# Shaping a nanobody against YjbR

A tyrosine on a strand of the YjbR protein from Pseudonocardiaceae marked the site studied here. With it lay a helical stretch of leucines and glutamates and a loop carrying both charges. All structures and binding outcomes below came from computation, not from measurement.

The target sequence, possibly one domain of the protein: MSPPTPHSGSSGQGLEELLEELRRRKWVLHLFGGREAPEIYAAVHRWPTCADVIILRDEHRASAYRVPTFPGTDVFHPRVVTWQYHATPVWTLRAVLTLAEPGTPGAPLQALRPQPDCRIPAELRRDVTIRPTGTPTEGDDGGGPPACA

The starting nanobody: EVQLVESGGGLVQPGGSLTLSCAASGFFLRLSMRAWYRQAPGKKRELVAGIDFLGETYYMDSVKGRFTISRDNAKNSVYLQMNSLRAEDTAVYYCATAYTWEIDVFYLESRYSLWGQGTLVTVSS

This is the structural model for those sequences.
């Protein structure tokens, strides 16, 4: 199944808006390969018994998958996935953001062998985890904070 | 290699204008919060302006109305248009980036993980 042809802005969100949707949904950002020059930009959304993962490798390559979880599961080295999708960042983000919630009609129920792109090599595991905070701080969102000293 | 390269600094008379540019290399810098900082001789480095990956802008009070930050994601670049320049704007200007969802941290210098080498702006008659 091929992703649909992207449109220039009129019917779909661009990359930045799709990433903002991950933040709004409280996905947790993981940067691999160092904070100054990350080599992999990944994000995770955890459900009670599984996790959804997206991995952006460059402007052309991204992977997303749903991995069943139990205590000790390494979601960046899955042994099995129930769904996976590999395309450009924009199409892969669209696919994972439209994936049905676990336990609802349409949620994938397969057991699939993960493709190699569902893994983060051990040598890149200098992970910087960035949790989204809650909503922006009330009362001060209308302007930039003053520089201190 | 992932780099931020500033350009556009120079000598300008009071009341003049300059545009600073910050070119980034690498796909993930497009997905980051960007800021301009400046450091005058003998002073601490201070925030000037910031812009998030969606284009929302923030300014320190000392530059509001005179400076405009903008970004061009197709060119992976950020700009600082500086108008009505004053002697106190003399400084080395640095471009910096933070990979964060957290909009309320743009003023926290420690959250910026990659910095350019700086470009000197001198405002003098």
């Amino acid at each position: 199944m091929s992703p649909p042809t992207p449109h220039s802005g009129s019917s779909g969100q661009g990359l930045e808006e799709l990433l903002e949707e991950l933040r709004r949904r409280k996905w947790v950002l993981h940067l691999f390969g160092g904070r100054e020059a990350p080599e992999i930009y990944a994000a995770v959304h955890r459900w009670p018994t599984c996790a959804d993962v997206i991995i952006l490798r460059d402007e052309h390559r991204a992977s997303a998958y749903r991995v069943p979880t139990f205590p000790g599961t390494d979601v960046f080295h899955p042994r099995v996935v129930t769904w996976q999708y590999h395309a450009t960042p924009v199409w892969t983000l669209r696919a994972v953001l439209t994936l049905a919630e676990p336990g609802t009609p349409g949620a994938p129920l397969q057991a699939l062998r993960p493709q190699p792109d569902c893994r983060i090599p051990a040598e890149l595991r200098r992970d910087v985890t960035i949790r989204p905070t809650g909503t922006p701080t009330e009362g001060d969102d209308g302007g930039g904070p003053p520089a201190c000293a | 290699e992932v780099q931020l390269v500033e350009s556009g600094g120079g000598l300008v008379q009071p009341g003049g204008s300059l545009t600073l540019s910050c070119a980034a290399s690498g796909f993930f810098l497009r997905l980051s919060m960007r800021a301009w900082y400046r450091q005058a001789p003998g002073k601490k480095r201070e925030l000037v302006a910031g812009i998030d990956f969606l284009g929302e802008t923030y300014y320190m009070d000392s530059v509001k109305g005179r400076f405009t930050i903008s970004r061009d994601n197709a060119k992976n670049s950020v700009y600082l248009q500086m108008n009505s320049l004053r002697a106190e704007d003399t400084a080395v200007y640095y471009c910096a980036t933070a990979y964060t969802w957290e909009i309320d941290v743009f003023y926290l210098e420690s959250r910026y993980s990659l910095w350019g080498q700086g470009t000197l702006v001198t405002v003098s008659s």

Numbering runs sequentially along each chain, not by an antibody scheme. Target residues are always labelled as such, and all others are the binder's. The tyrosine, target Y41, met F28 and L31 from CDR1, the first of the nanobody's three binding loops.

## Trial 1: F27K and Y99Q

F27 in CDR1 rested against target L15, D58, E59 and P89. Y99 in CDR3 touched target L31 and P38 and hydrogen-bonded to the backbone of target E36. With lysine and glutamine in their places, the design ranked far lower than the start.

The model found no reliable way to dock it. Losing aromatic surface probably hurt, though the blame could not be divided.

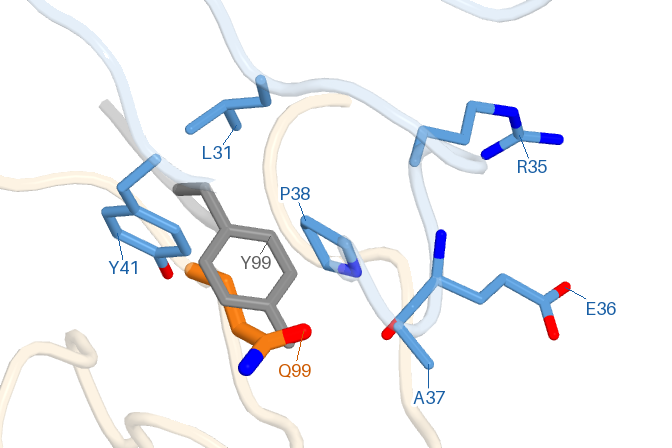
Y99Q is shown with the old side chain in gray, the new in orange, and target residues including L31, E36 and P38 in blue. These views use one predicted model apiece and draw its polar contacts as dashes; the text counts only contacts that most of the models share.

## Trial 2: S32A and I103T

Neither S32 in CDR1 nor I103 in CDR3 had a lasting contact with the target. Changing them to alanine and threonine was predicted to be helpful, and both mutations were carried forward.

The new residues also stayed off the target. Elsewhere, R30 gained contact with target L15 and Y99 lost target L31, which did not clearly explain the improvement.

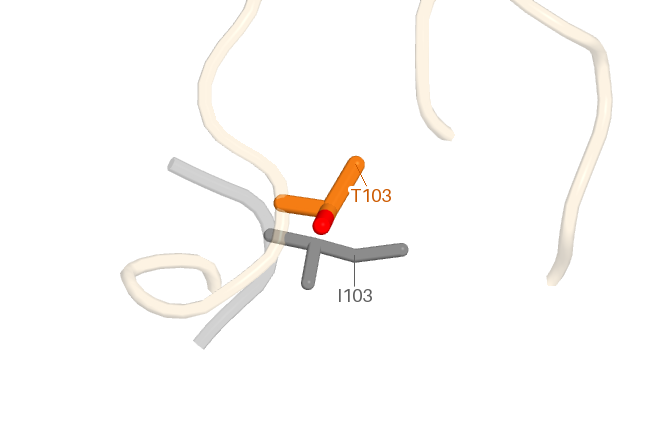
I103T is shown with no target residue near enough to draw.

## Trial 3: Y99V and S113T

In CDR3, Y99 lay against target P38, while S113 touched target R35 and hydrogen-bonded to its backbone. With valine and threonine there, computed binding went down sharply from the best design so far.

The binder shifted, bringing V99 against target L31 and Y41. T113 only grazed target R35 and E36, losing the hydrogen bond despite keeping a hydroxyl. A looser hold on this target loop was a likely cause.

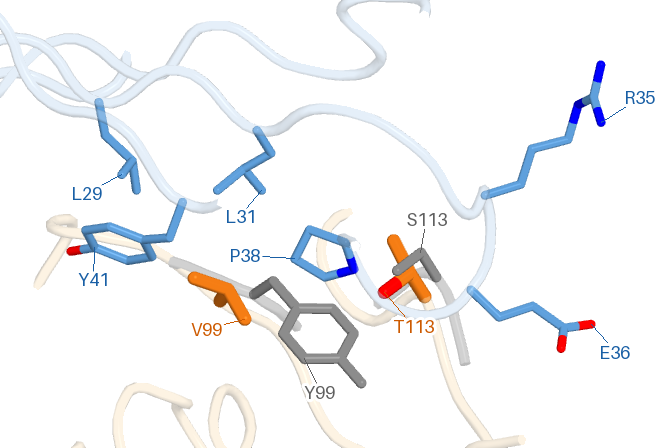
Y99V and S113T appear with target L31, R35, E36, P38 and Y41.

## Trial 4: L29Q and Y58K

L29 in CDR1 and Y58 in CDR2, neither in steady contact with the target, became the more polar glutamine and lysine. The design ranked higher and became the best design so far.

Neither new residue engaged the target, but Y99 regained target L31. An indirect effect on loop shape was possible, although neither mutation could be credited alone.

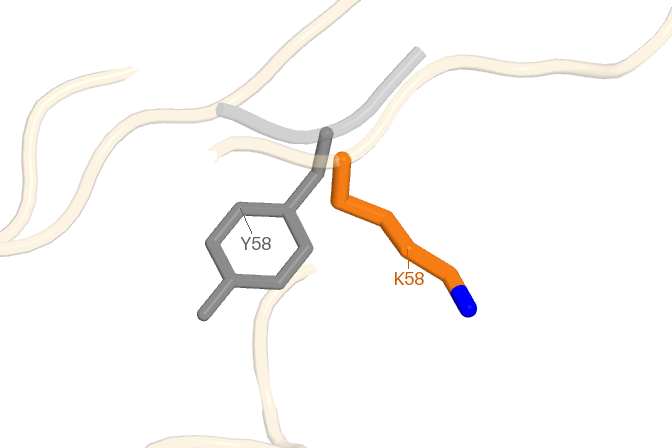
Y58K is shown without target residues, as none lay close enough.

## Trial 5: F27H and S113K

Histidine replaced F27 against target L15, D58, E59 and P89, and lysine replaced S113, the partner of the target R35 backbone. By the model, this variant was far less likely to bind.

No dependable pose emerged. Histidine is more polar than phenylalanine and lysine much longer than serine, so either may have fitted poorly.

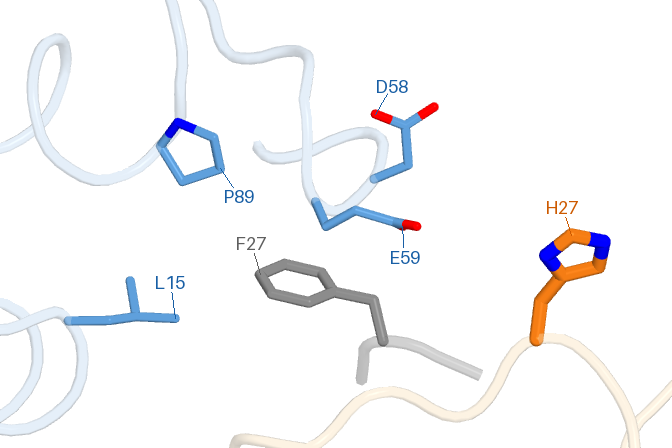
F27H, laid onto the earlier design's pose, appears with target L15, D58, E59 and P89.

## Trial 6: M33I and Y107P

M33 in CDR1 became isoleucine and Y107 in CDR3 became proline. Neither had touched the target consistently. The modelled interaction got much weaker.

Both positions remained out of contact, yet Y99 lost its hydrogen bond to target E36, and W101 in CDR3 traded target W27 for target Y41. Proline and branched isoleucine both restrict the backbone, so they may have distorted the loops.

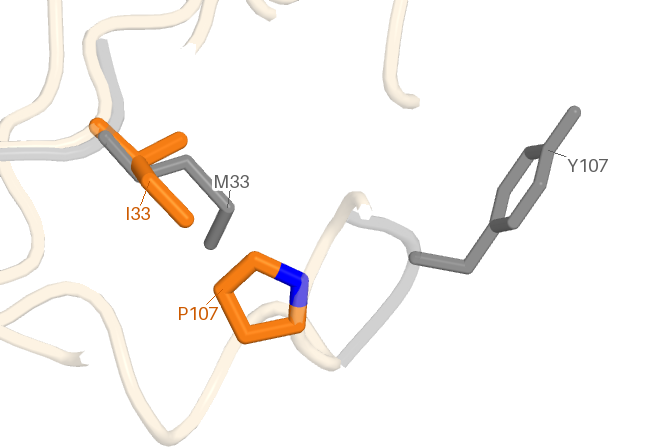
M33I and Y107P are shown with no target residue within drawing range.

## Trial 7: F53R and E102R

F53 in CDR2 covered target E16, L19 and E20 on the helix, while E102 in CDR3 brushed target T133. Arginine at both positions was predicted to be harmful.

R53 formed a salt bridge with target E20, and R102 hydrogen-bonded to the backbone of target G134. However, R53 gave up target L19 and sat near the positive target R23. Lost hydrophobic contact and charge repulsion plausibly outweighed the new bonds.

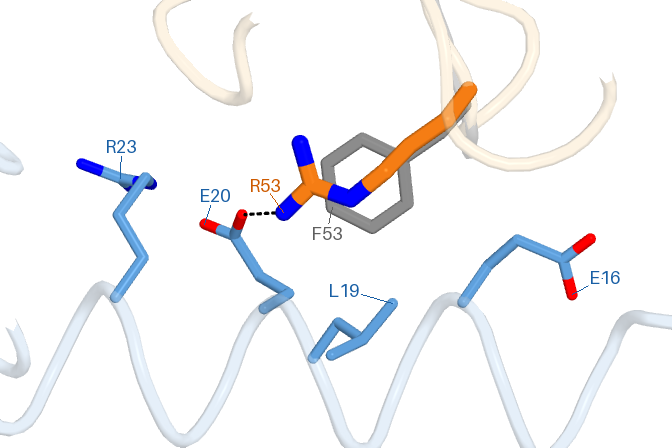
F53R appears beside target E16, L19, E20 and R23.

## Trial 8: R30P and S113G

R30 in CDR1 leaned on target L15 and formed a salt bridge with target E16, while S113 held the backbone of target R35. Substituting proline and glycine sent computed binding far down.

Both new residues only skimmed the target, and Y99 lost its hydrogen bond too. New contacts from V105 to target P136 and from S110 to target D141 apparently could not replace the missing polar links.

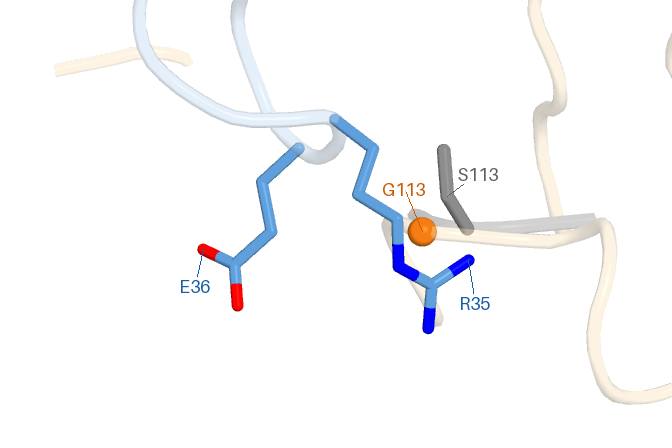
S113G is shown with target R35 and E36.

## Trial 9: R30L and L114A

Leucine replaced R30 beside target L15 and E16, and alanine replaced L114, a CDR3 residue that lightly touched target E36. The variant ranked far below the best design so far.

It could not be placed on the target with confidence. Leucine cannot form a salt bridge, which offered one explanation, but L114 may also have supported CDR3.

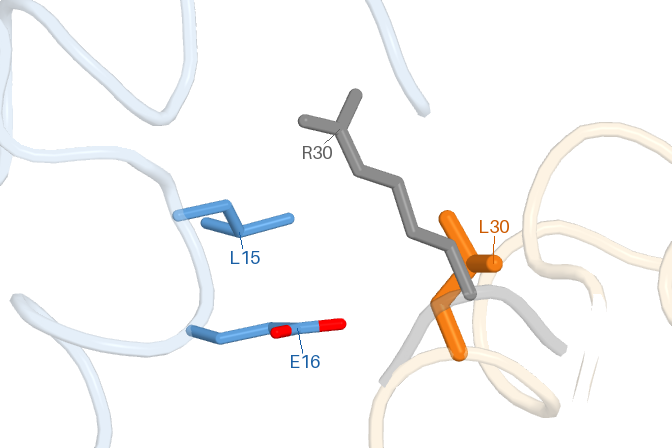
R30L is shown with target L15 and E16.

## Trial 10: T103Y and R111D

In CDR3, T103 just reached target R23, and R111 had no stable partner on the target. With tyrosine and aspartate there, the modelled interaction got weaker.

Y103 lay against target R23 and hydrogen-bonded to it, while D111 faintly touched target R35. These added contacts did not explain the decline.

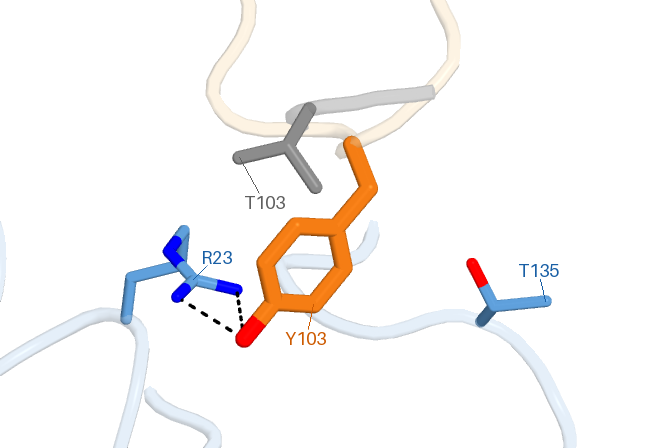
T103Y appears with target R23 and T135.

## Trial 11: F28M and R30S

F28 nestled among target P38, E39, I40, Y41, L56 and R57, and R30 engaged target L15 and E16. Changing them to methionine and serine was predicted to be very harmful.

The binder moved, M28 kept only target I40 and Y41, and S30 let go of the target. Flexible methionine probably filled the ring's space poorly, and serine lacked arginine's reach and charge.

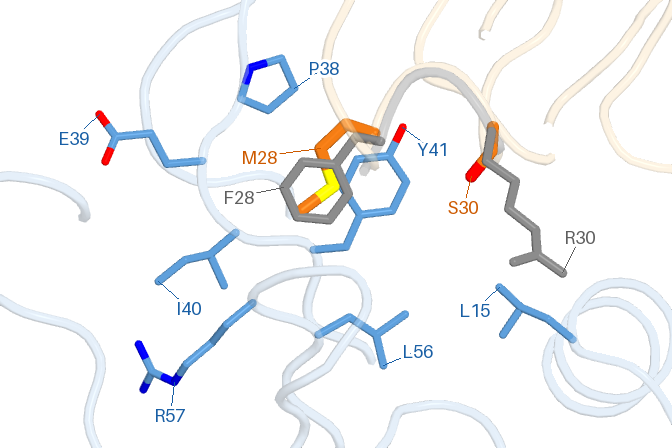
F28M and R30S appear with target L15, P38, I40, Y41 and L56.

## Trial 12: F27S and S113R

Serine replaced F27, which touched target L15, D58, E59 and P89, and arginine replaced S113 at target R35. Computed binding went down steeply.

In a shifted pose, S27 made no lasting contact and F28 slipped off target P38, E39 and I40. R113 touched target R35 without the backbone hydrogen bond. The F27 ring may therefore have helped seat its neighbour, though either mutation could have moved the binder.

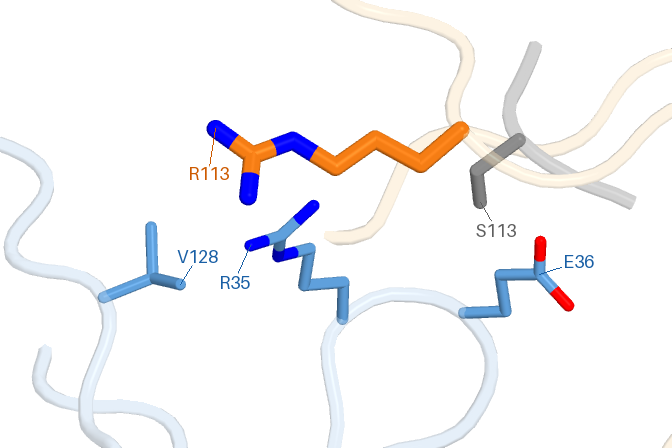
S113R is shown with target R35, E36 and V128.

## Trial 13: T100W and S113K

T100 in CDR3, which grazed target L29, became tryptophan, and S113, bonded to target R35, became lysine. The model rated the result much less likely to bind.

W100 reached target L19 and Y41, but the pose changed and positions 99 and 113 both lost their hydrogen bonds. The larger side chains may have pushed the binder off the target loop.

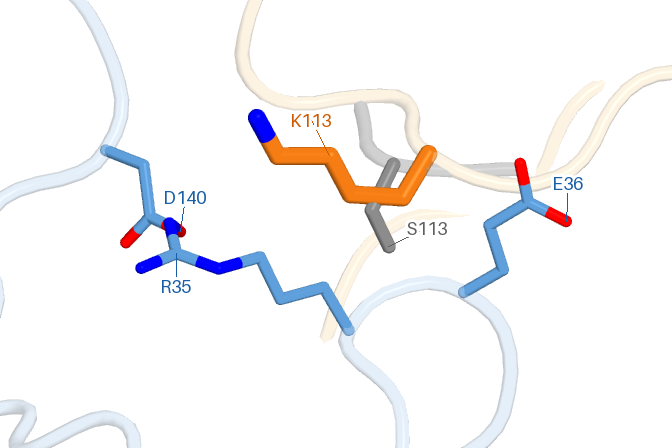
S113K is shown with target R35, E36 and D140.

## Trial 14: F28Y and S113V

F28, lodged among target P38 to Y41, L56 and R57, gained a hydroxyl, while S113 at target R35 lost one. This design ranked far lower.

Y28 hydrogen-bonded to the backbone of target E39, Y41, L56 and R57, while V113 touched target R35 without bonding. Burying a hydroxyl means stripping away its water, which may have cost more than it returned, or the loss at 113 may have dominated.

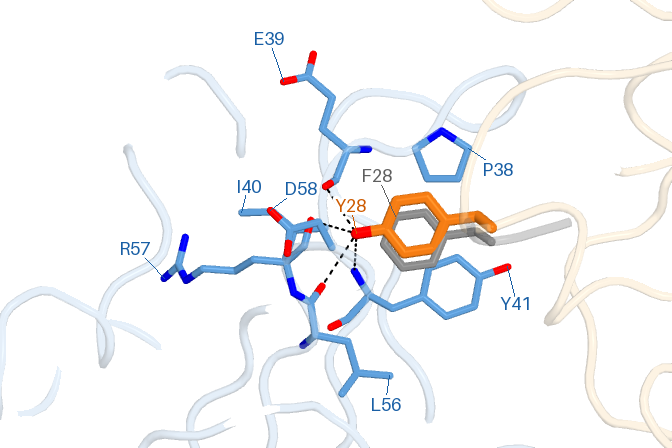
F28Y appears among target P38, E39, I40, Y41, L56 and R57.

## Trial 15: Y99M and E102Q

Methionine replaced Y99, which contacted target L31, P38 and the E36 backbone. Glutamine replaced E102, in marginal contact with target T133. The modelled interaction became far weaker.

M99 met target L31, P38 and Y41 but made no hydrogen bond, and Q102 only skirted target R131 to P136. The binder shifted, and F53 lost target L19. As with valine earlier, hydrophobic contact alone seemed insufficient at 99.

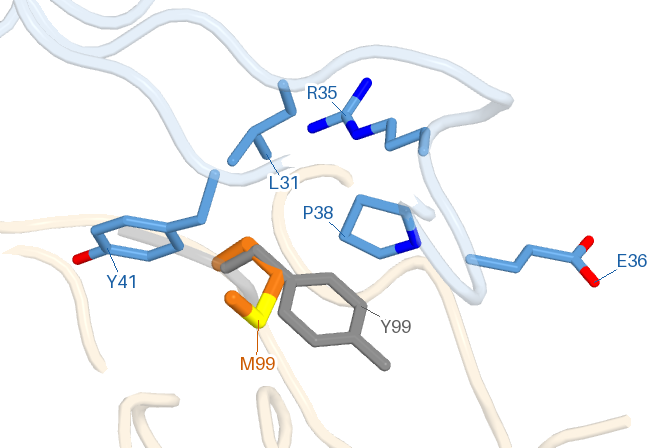
Y99M appears with target L31, R35, E36, P38 and Y41.

## Trial 16: A98R and W101I

In CDR3, A98 had no persistent target contact, whereas W101 spread across target L22, R23, W27 and L29. Arginine and isoleucine there were predicted to be strongly harmful.

R98 found no partner, and I101 kept only target L22 and R23. Isoleucine was probably too small to span the patch, though arginine might also have crowded the base of CDR3.

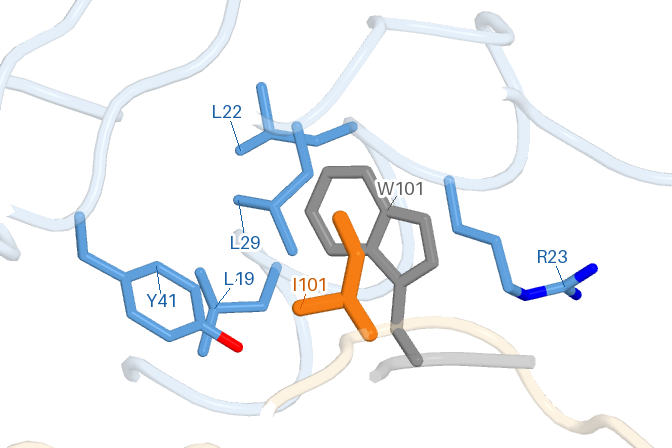
W101I, with the old binder laid onto the new pose, appears with target L19, L22, R23, L29 and Y41.

## Trial 17: T100L and T103W

T100 and T103 made glancing contacts with target L29 and R23, respectively. When they became leucine and tryptophan, computed binding went down a long way.

Neither larger residue settled on the target, and Y99 lost its hydrogen bond to target E36. As with the earlier enlargements at these positions, the extra bulk may have suited CDR3 poorly.

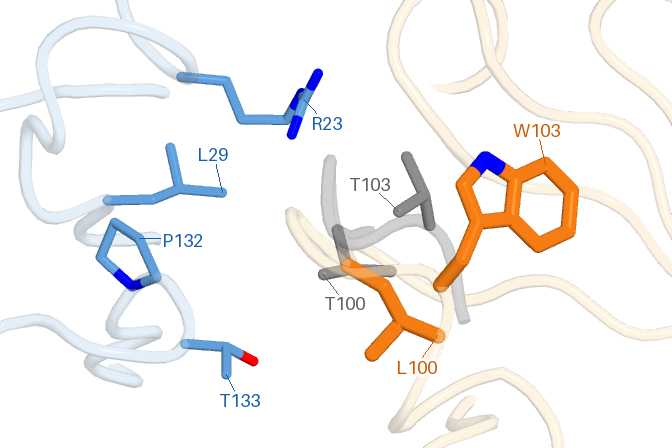
T100L and T103W appear with target R23, L29, P132 and T133.

## The best design

The design from trial 4, carrying L29Q, S32A, Y58K and I103T, was the best overall. It ranked far higher than the start, and its interface was predicted with confidence.

Its sequence: EVQLVESGGGLVQPGGSLTLSCAASGFFQRLAMRAWYRQAPGKKRELVAGIDFLGETKYMDSVKGRFTISRDNAKNSVYLQMNSLRAEDTAVYYCATAYTWETDVFYLESRYSLWGQGTLVTVSS

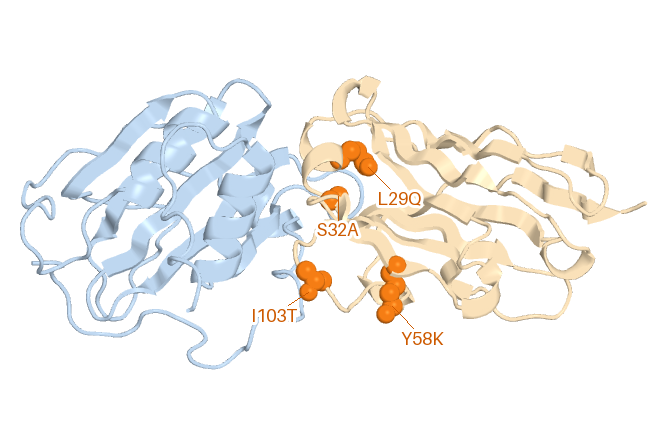
The final complex shows the target in pale blue and the binder in pale orange, with side chains that differ from the start as orange spheres.

## What this target wants from a binder

The predictions favored keeping the aromatic residues of the interface: F27 against target L15 and P89, F28 among target P38 to Y41, L56 and R57, F53 on the helix at target L19, and the broad W101 across target L22, R23, W27 and L29. They also favored a positive R30 opposite target E16, and Y99 and a small S113 hydrogen-bonded to the backbone of target E36 and R35, respectively. Because mutations came in pairs, each preference remained an inference. V2, L31, L54, N73 and S110 also made contacts but were never varied.

The predictions disfavored replacing those rings, giving up the salt bridge or the backbone bonds, and enlarging positions 100 and 103. New contacts did not rescue such designs. The gains came from mutations outside direct contact, mostly toward more polar side chains, although the backbone-restricting pair M33I and Y107P showed that such positions could also do predicted harm.